Engineer: The target is a DUF1579 domain-containing protein from Ignavibacteriota, possibly just one domain of it: MRFALSAVILLVAASMQVSGNTPKVSKPNAGFDKLKALEGNWKGKDENGNPVGVTYKLVSAGSAIMETLDMADNKEAMVTMYHVNNERLMMTHYCSLGNQPRMRADRAPKAANTLAFSYIDATNLASPDDDHMAKLVFTFKDADHFSQAWTLHSKGKGEHPSLFEFERMK

The starting design is a 65-residue minibinder: MSIEEIIKRLKKLMKKTSSMTFKYKIYKLLRKYDETGDTEEFKARLRALIDRFPEYRSELEEILA

In silico complex, binder last:
């Protein structure tokens, strides 16, 4: 007997595939993949026109990206480590201000060509009022050009991002 | 002006600005002074910043006066 009601019950049972699925690692992280595409050496300028360099390297068996920002005028490098934790892209910045802000990528980037990070916490703050980086926005212009806008948290001042523009070194 | 007062005023200036490059230079200068205690080197390096950051000239000259 091929009655549709039995087939409807079977269809309901077939739709029960929604339950009982084992958790799976979701798709690769799109923000992390954008950062992987930056691997290599880049040159740019700071807000005063001084040369800066930045490099990206995939490290730790592909689990992290190491960014080294070399501000030639300060004769010192800053390191930022990017990794994915539970499907959320995160970063830790090792700042020339002597503190280490952690940030998380925003969940819903408005534009496909941007990647924004928002502050979580930091180590080596003597008080919440201490200056620390609080936001980073990447804008990917093409394969050989991108920018970073770094926003400083500083008590009692307006927030203006500092813009770094980079060109891939060939 | 004493080195302690210079440092206090310099830290106030750091908090008023949004220039990351200026903040990085001042932090590096302060860290070097913490390591060495060399007041003359500190003042010389701070004076060199006046030409590098003309937008802060008035404040830096007042601090070094």
């Amino acid at each position: 007997m091929r009655f549709a009601l039995s087939a409807v019950i079977l269809l309901v049972a077939a739709s029960m595939q929604v339950s009982g699925n084992t958790p799976k690692v979701s798709k690769p992280n799109a923000g992390f993949d954008k950062l992987k595409a930056l691997e290599g050496n880049w040159k740019g300028k700071d807000e005063n026109g001084n040369p800066v360099g930045v490099t990206y390297k995939l490290v730790s068996a592909g689990s992290a990206i190491m960014e080294t920002l070399d501000m030639a005028d300060n004769k010192e490098a800053m390191v930022t480590m990017y990794h994915v934790n539970n499907e959320r892209l995160m970063m830790t910045h090792y700042c020339s201000l002597g503190n280490q802000p952690r940030m998380r990528a925003d969940r819903a980037p408005k534009a496909a060509n941007t990647l924004a990070f928002s502050y979580i916490d930091a180590t080596n703050l003597a008080s919440p009022d201490d200056d620390h980086m609080a936001k980073l926005v990447f804008t990917f212009k093409d394969a050989d050009h991108f920018s970073q806008a770094w926003t400083l948290h500083s008590k009692g001042k307006g927030e203006h991002p500092s813009l770094f523009e980079f060109e891939r070194m060939k | 002006m004493s080195i302690e007062e210079i440092i206090k005023r310099l830290k106030k200036l750091m908090k008023k600005t949004s220039s990351m490059t200026f903040k990085y230079k001042i932090y590096k200068l302060l860290r070097k002074y913490d390591e060495t205690g060399d007041t003359e080197e500190f003042k010389a390096r701070l004076r060199a910043l006046i030409d590098r950051f003309p937008e802060y000239r008035s404040e830096l000259e007042e601090i070094l006066a």

What is the site like?

Analyst: The target's strands carry nonpolar residues, including M71, M78, M133, W150, L152 and F164. Its loops add L97 and charged residues such as D73, K75, D131 and K157. All structures and binding effects here are computed, and none has been tested experimentally.

Engineer: The first step mutates the binder's helix 2 with M20K, K23E and K25M. What happens?

Analyst: The starting design cannot be placed reliably on the target, so the old contacts are unknown. The variant is a poorer predicted binder. Its placement is also uncertain, leaving no contacts to explain why.

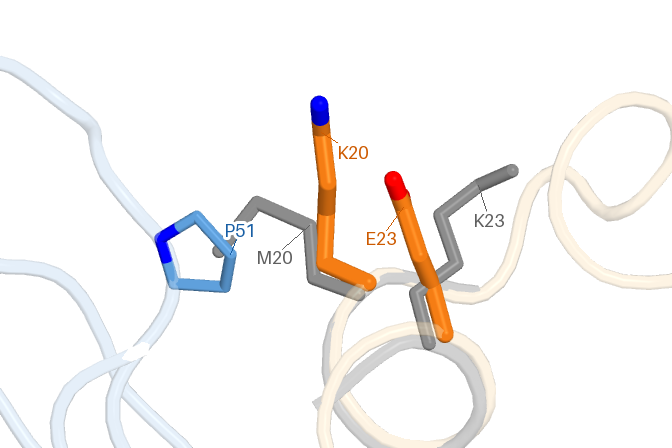
M20K and K23E near target P51, with the old binder laid onto the new pose, old side chains gray, new ones orange and target residues blue. In every panel, a dashed line is a polar contact in that particular model; the text counts only contacts that most of the models share.

Engineer: What about K23E with Y24K, again from the start?

Analyst: This pair is predicted to impair binding. No dependable pose emerges, and the starting sequence remains the working design.

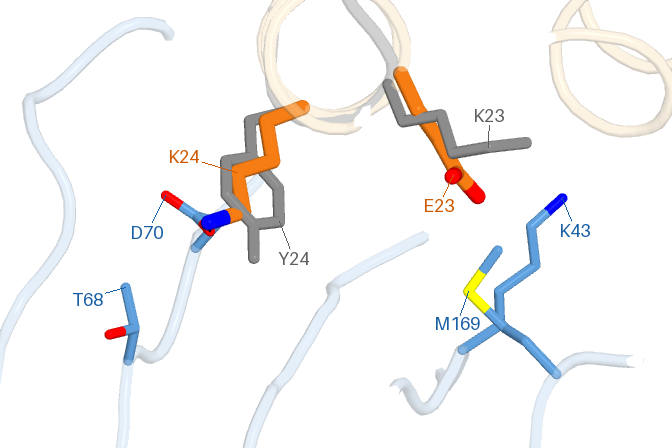
Y24K and K23E near target K43, T68, D70 and M169, with the old binder laid onto the new pose.

Engineer: And S19Q in a loop, with K28R and R31K in helix 2?

Analyst: They are inferior by the score and are dropped. Where the binder sits is still unresolved.

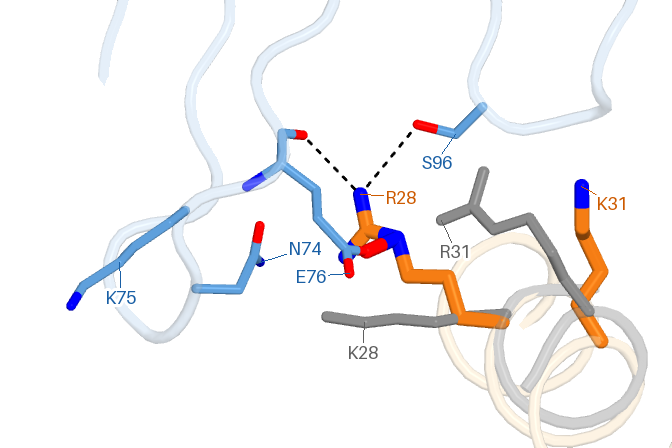
K28R and R31K near target N74, K75, E76 and S96.

Engineer: Next come Y24L and K32D, both in helix 2.

Analyst: These are predicted to improve binding and enter the working design. The binder now has a defined pose, with L24 nestled against target M71, M78, L97 and M133, while its D32 makes no lasting contact. Leucine plausibly suits this greasy patch, though neither mutation is tested alone.

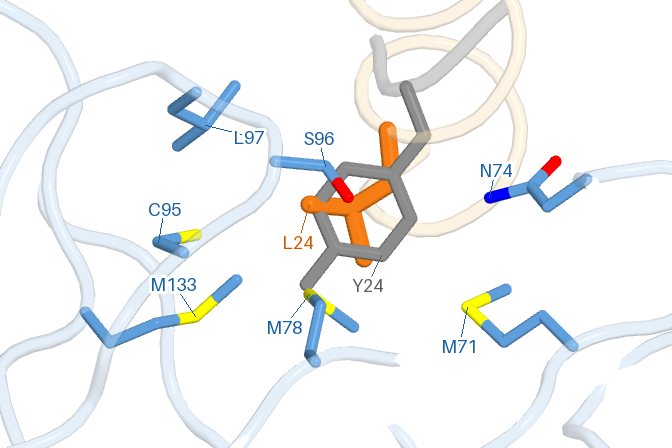
Y24L among target M71, M78, L97 and M133.

Engineer: Binder K15, in helix 1, grazes target K157. What does K15V do?

Analyst: Predicted binding is about unchanged, so lysine stays. Valine makes a backbone hydrogen bond to target K157, which probably depends little on the side chain.

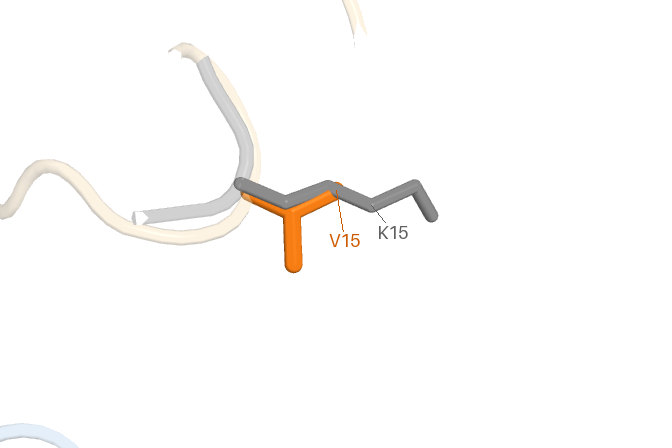
K15V, with no target residue close enough to draw.

Engineer: And S19G, where the loop serine brushes target E47?

Analyst: It is level by the score and is not kept. Glycine has no persistent contact, and binder T21 loses its packing on target F164, apparently at little cost.

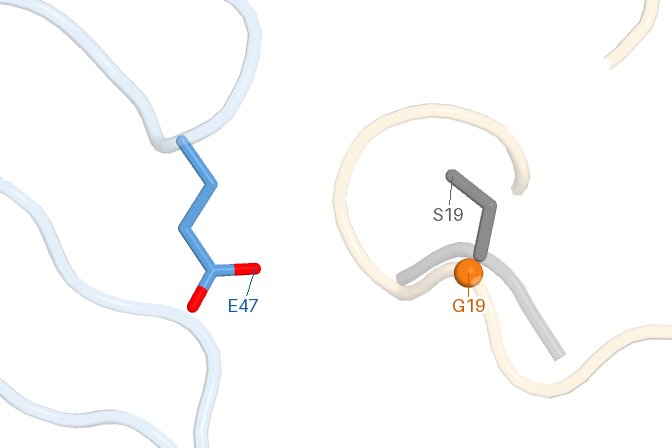
S19G near target E47.

Engineer: Now K16H and K23W. The helix 1 lysine skims target K157, while binder K23 forms a salt bridge with target D131 and a hydrogen bond to S154.

Analyst: That variant is less likely to bind, by the model, and is discarded. Its pose becomes uncertain. Losing the charge pair is a likely cause, but K16H may contribute.

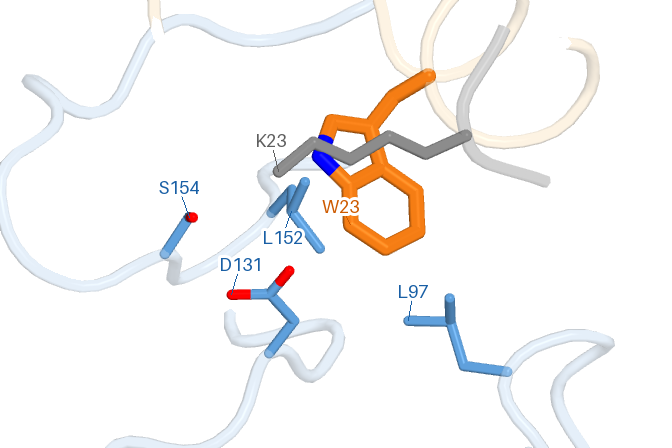
K23W near target L97, D131, L152 and S154.

Engineer: What about S18A, K25R, R31K and R52N together?

Analyst: Beforehand, binder S18 lightly touches target K157, binder K25 hydrogen-bonds to the backbone of target A72, and binder R31 grazes target C95, S96 and G98. In helix 3, R52 contacts target N50 and pairs with D73. The set is expected neither to help nor to hurt, and is left behind. The new A18 packs against target K157 and H160, and N52 retains target N50. Binder R25 takes over the salt bridge to target D73, perhaps offsetting its loss at position 52.

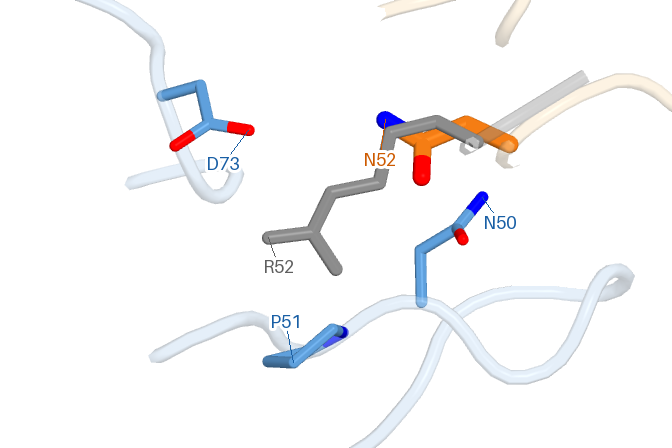
R52N near target N50, P51 and D73.

Engineer: And K25Y alone, replacing the lysine bonded to target A72?

Analyst: It gives a better predicted binder and is carried forward. Tyrosine keeps that hydrogen bond and also lies against target M71 and A72. The ring's broad nonpolar surface probably explains the gain.

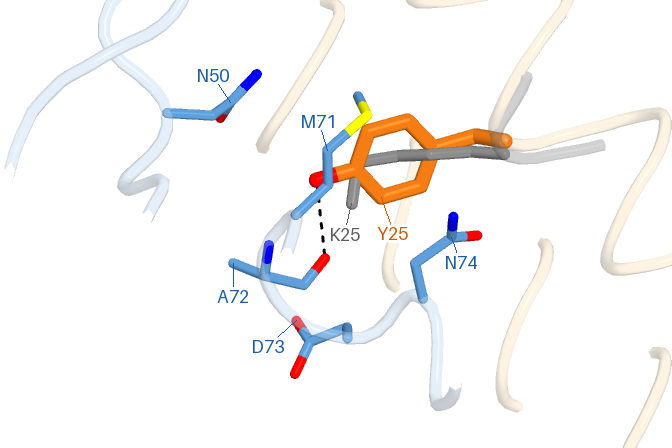
K25Y near target M71, A72, D73 and N74.

Engineer: Next are S18F and R52K. Binder S18 now has no stable contact, while R52 engages target N50, A72 and D73.

Analyst: The pair is superior by the score and joins the working design. The new F18 rests on target K157 and H160, and K52 packs against target N50 and D73, preserving the salt bridge. Binder Y25 gains bonds to target D73 and N74, though some contacts elsewhere disappear. Extra packing from the loop may help, but the mutations cannot be separated.

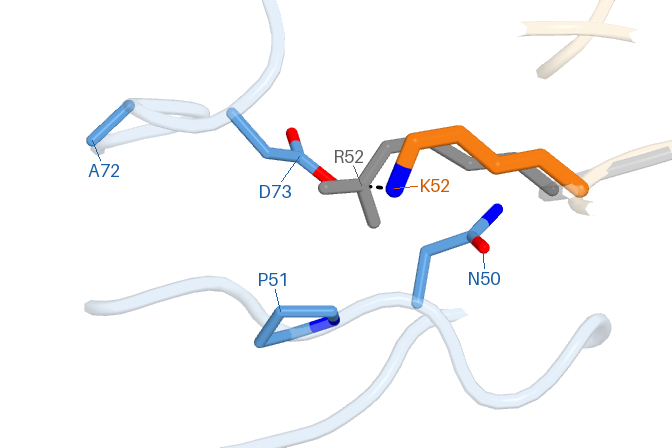
R52K near target N50, P51, A72 and D73.

Engineer: Binder K28 lies against target K75 and E76, hydrogen-bonding to the former's backbone. How does K28S fare?

Analyst: It is about as likely to bind, by the model, so lysine remains. Serine only brushes target N74. Binder T21 and L24 gain packing on target M71 as binder Y25 loses its bonds to target D73 and N74, which may be an even trade.

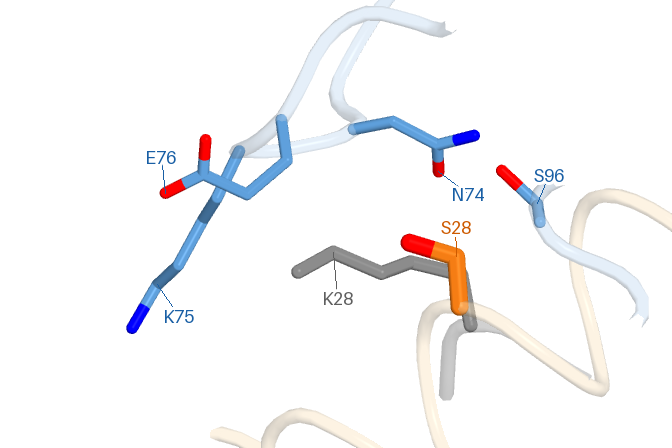
K28S near target N74, K75, E76 and S96.

Engineer: Then Y27A, L29I and E35K, all in helix 2. Of the old residues, only the tyrosine has a steady contact, with target L97.

Analyst: These are expected to help, and all are kept. Alanine still reaches target L97, isoleucine grazes target N74, and the lysine has no regular partner. Binder R45 gains a hydrogen bond to target N74. The ring seems dispensable, but the source of the gain is unclear.

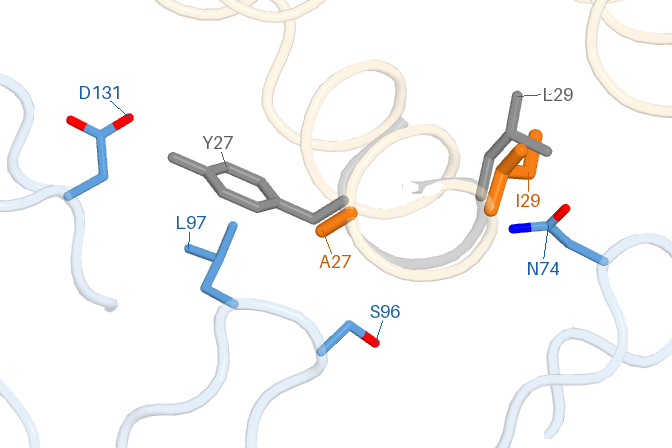
Y27A and L29I near target N74, S96, L97 and D131.

Engineer: What of K15H, K52A and E55N? The old residues make, respectively, a backbone bond to target K157, contacts with target N50 and D73, and a hydrogen bond to target N48.

Analyst: The result is a far poorer predicted binder and is rejected. Histidine keeps the backbone bond, but alanine loses the packing and salt bridge, and asparagine loses the hydrogen bond. Unlike the earlier step with R52N, no replacement bridge to target D73 appears, which may explain the difference.

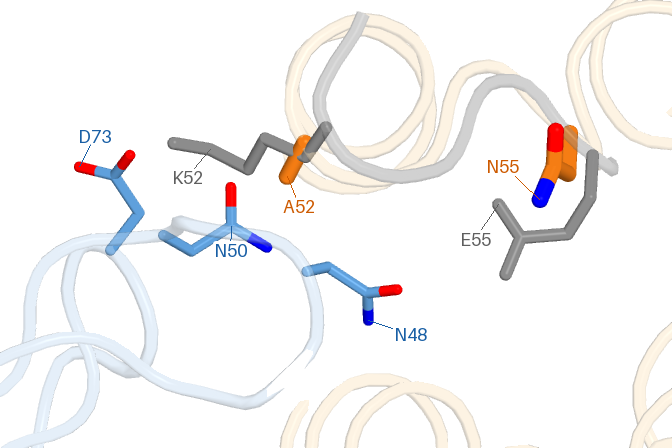
K52A and E55N near target N48, N50 and D73.

Engineer: How about K23H, A27I, E41M and F53Y?

Analyst: Binder K23 and E41 begin in salt bridges with target D131 and K75, while binder A27 and F53 sit against target L97 and N48. The mutations are predicted to impair binding greatly, and none is kept. Both bridges vanish, the pose shifts, and binder L24 leaves target L97 and M133, although the tyrosine adds hydrogen bonds to target D46 and N50. Lost charge pairs and crowding by the branched isoleucine are both plausible causes.

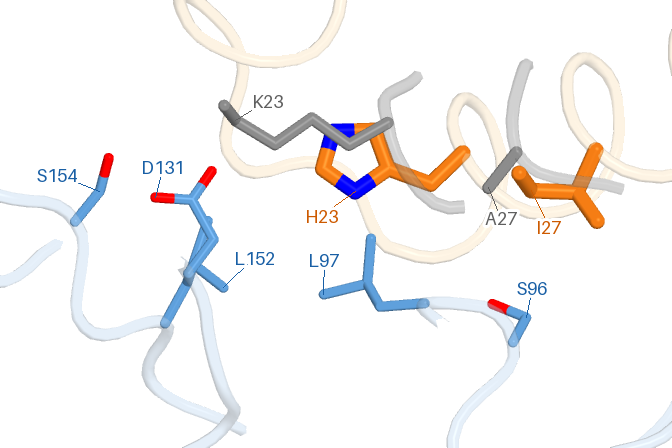
K23H and A27I near target S96, L97, D131, L152 and S154.

Engineer: Now M14F, T17S, K28S and R31H. The methionine has no lasting contact, the threonine and arginine skim target K157 and G98, and the lysine lies on target K75 and E76.

Analyst: This variant is more likely to bind, by the model, and becomes the working design. From helix 1, F14 packs against target L97, while the other new residues touch only lightly. Binder T21 and L24 regain target M71. Since K28S alone is neutral in the earlier step, the added ring is a reasonable but unproven explanation.

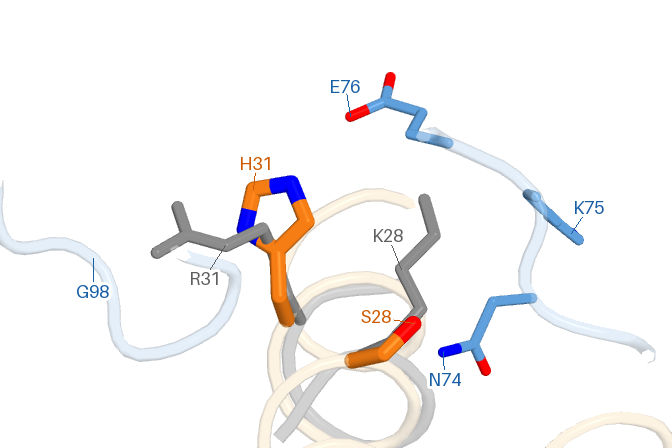
K28S and R31H near target N74, K75, E76 and G98.

Engineer: And F14K, S17E, Y25Q and K35Y? The old rings cover target L97, M71, A72 and N74, while the serine and lysine graze target K157 and E76.

Analyst: The combination is far inferior by the score and is dropped. Binder K14 and Q25 make only glancing contacts, Y35 has no steady one, and E17 packs against target K157. Replacing both rings with polar chains probably removes useful nonpolar packing.

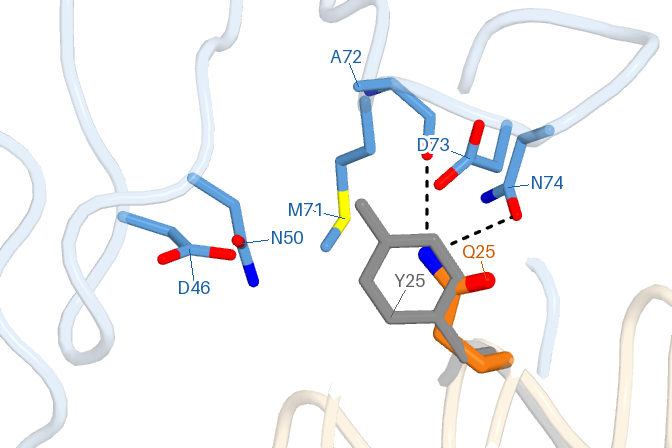
Y25Q near target M71, A72, D73 and N74.

Engineer: What does S17E do alone, in the loop beside target K157?

Analyst: It is expected to hurt, so serine stays. Despite their opposite charges, glutamate forms no stable contact with that lysine. Binder K15 and R45 lose their bonds to target K157 and N74, suggesting a disturbed fit. This mutation may account for part of the previous, larger loss.

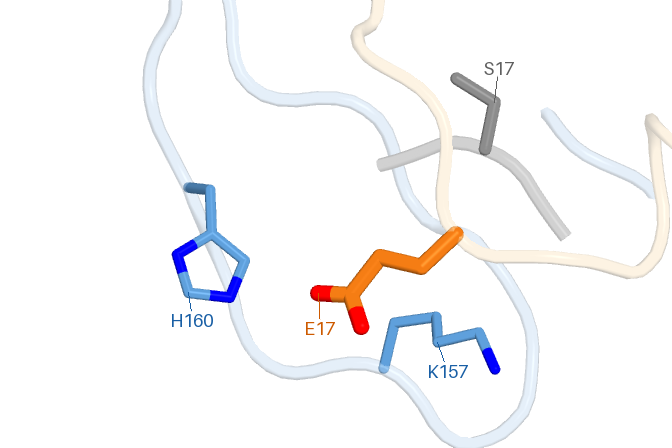
S17E near target K157 and H160.

Engineer: Which design is best overall?

Analyst: The one carrying M14F, T17S, S18F, Y24L, K25Y, Y27A, K28S, L29I, R31H, K32D, E35K and R52K. It is a far better predicted binder than the start, with a confidently modeled interface: MSIEEIIKRLKKLFKKSFSMTFKLYIASILHDYDKTGDTEEFKARLRALIDKFPEYRSELEEILA

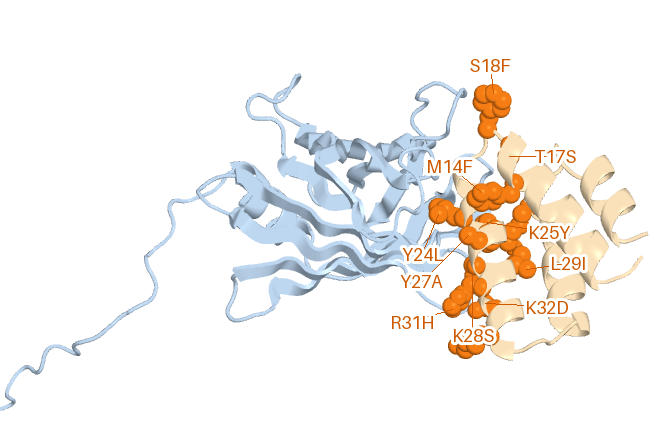
The final complex, with the target pale blue, the binder pale orange and side chains that differ from the start as orange spheres.

Engineer: What does this target want from a binder?

Analyst: The predictions favor a largely nonpolar face on helix 2. Binder M20, T21 and L24 cover the target's methionine-rich and aromatic strand surface, while binder Y25, the only gain isolated by a single mutation, combines packing with a hydrogen bond. Binder F14 and a small A27 meet target L97, and binder F18 rests on target K157.

Around that core, they favor complementary charges: binder K23 for target D131, K52 for target D73, and E41 for target K75. Binder R45 bonds to target N74, and binder F53 and E55 engage target N48. They disfavor glutamate at binder position 17 and, on the less certain evidence of combined mutations, removing those salt bridges without replacement or swapping the rings at 14 and 25 for polar chains.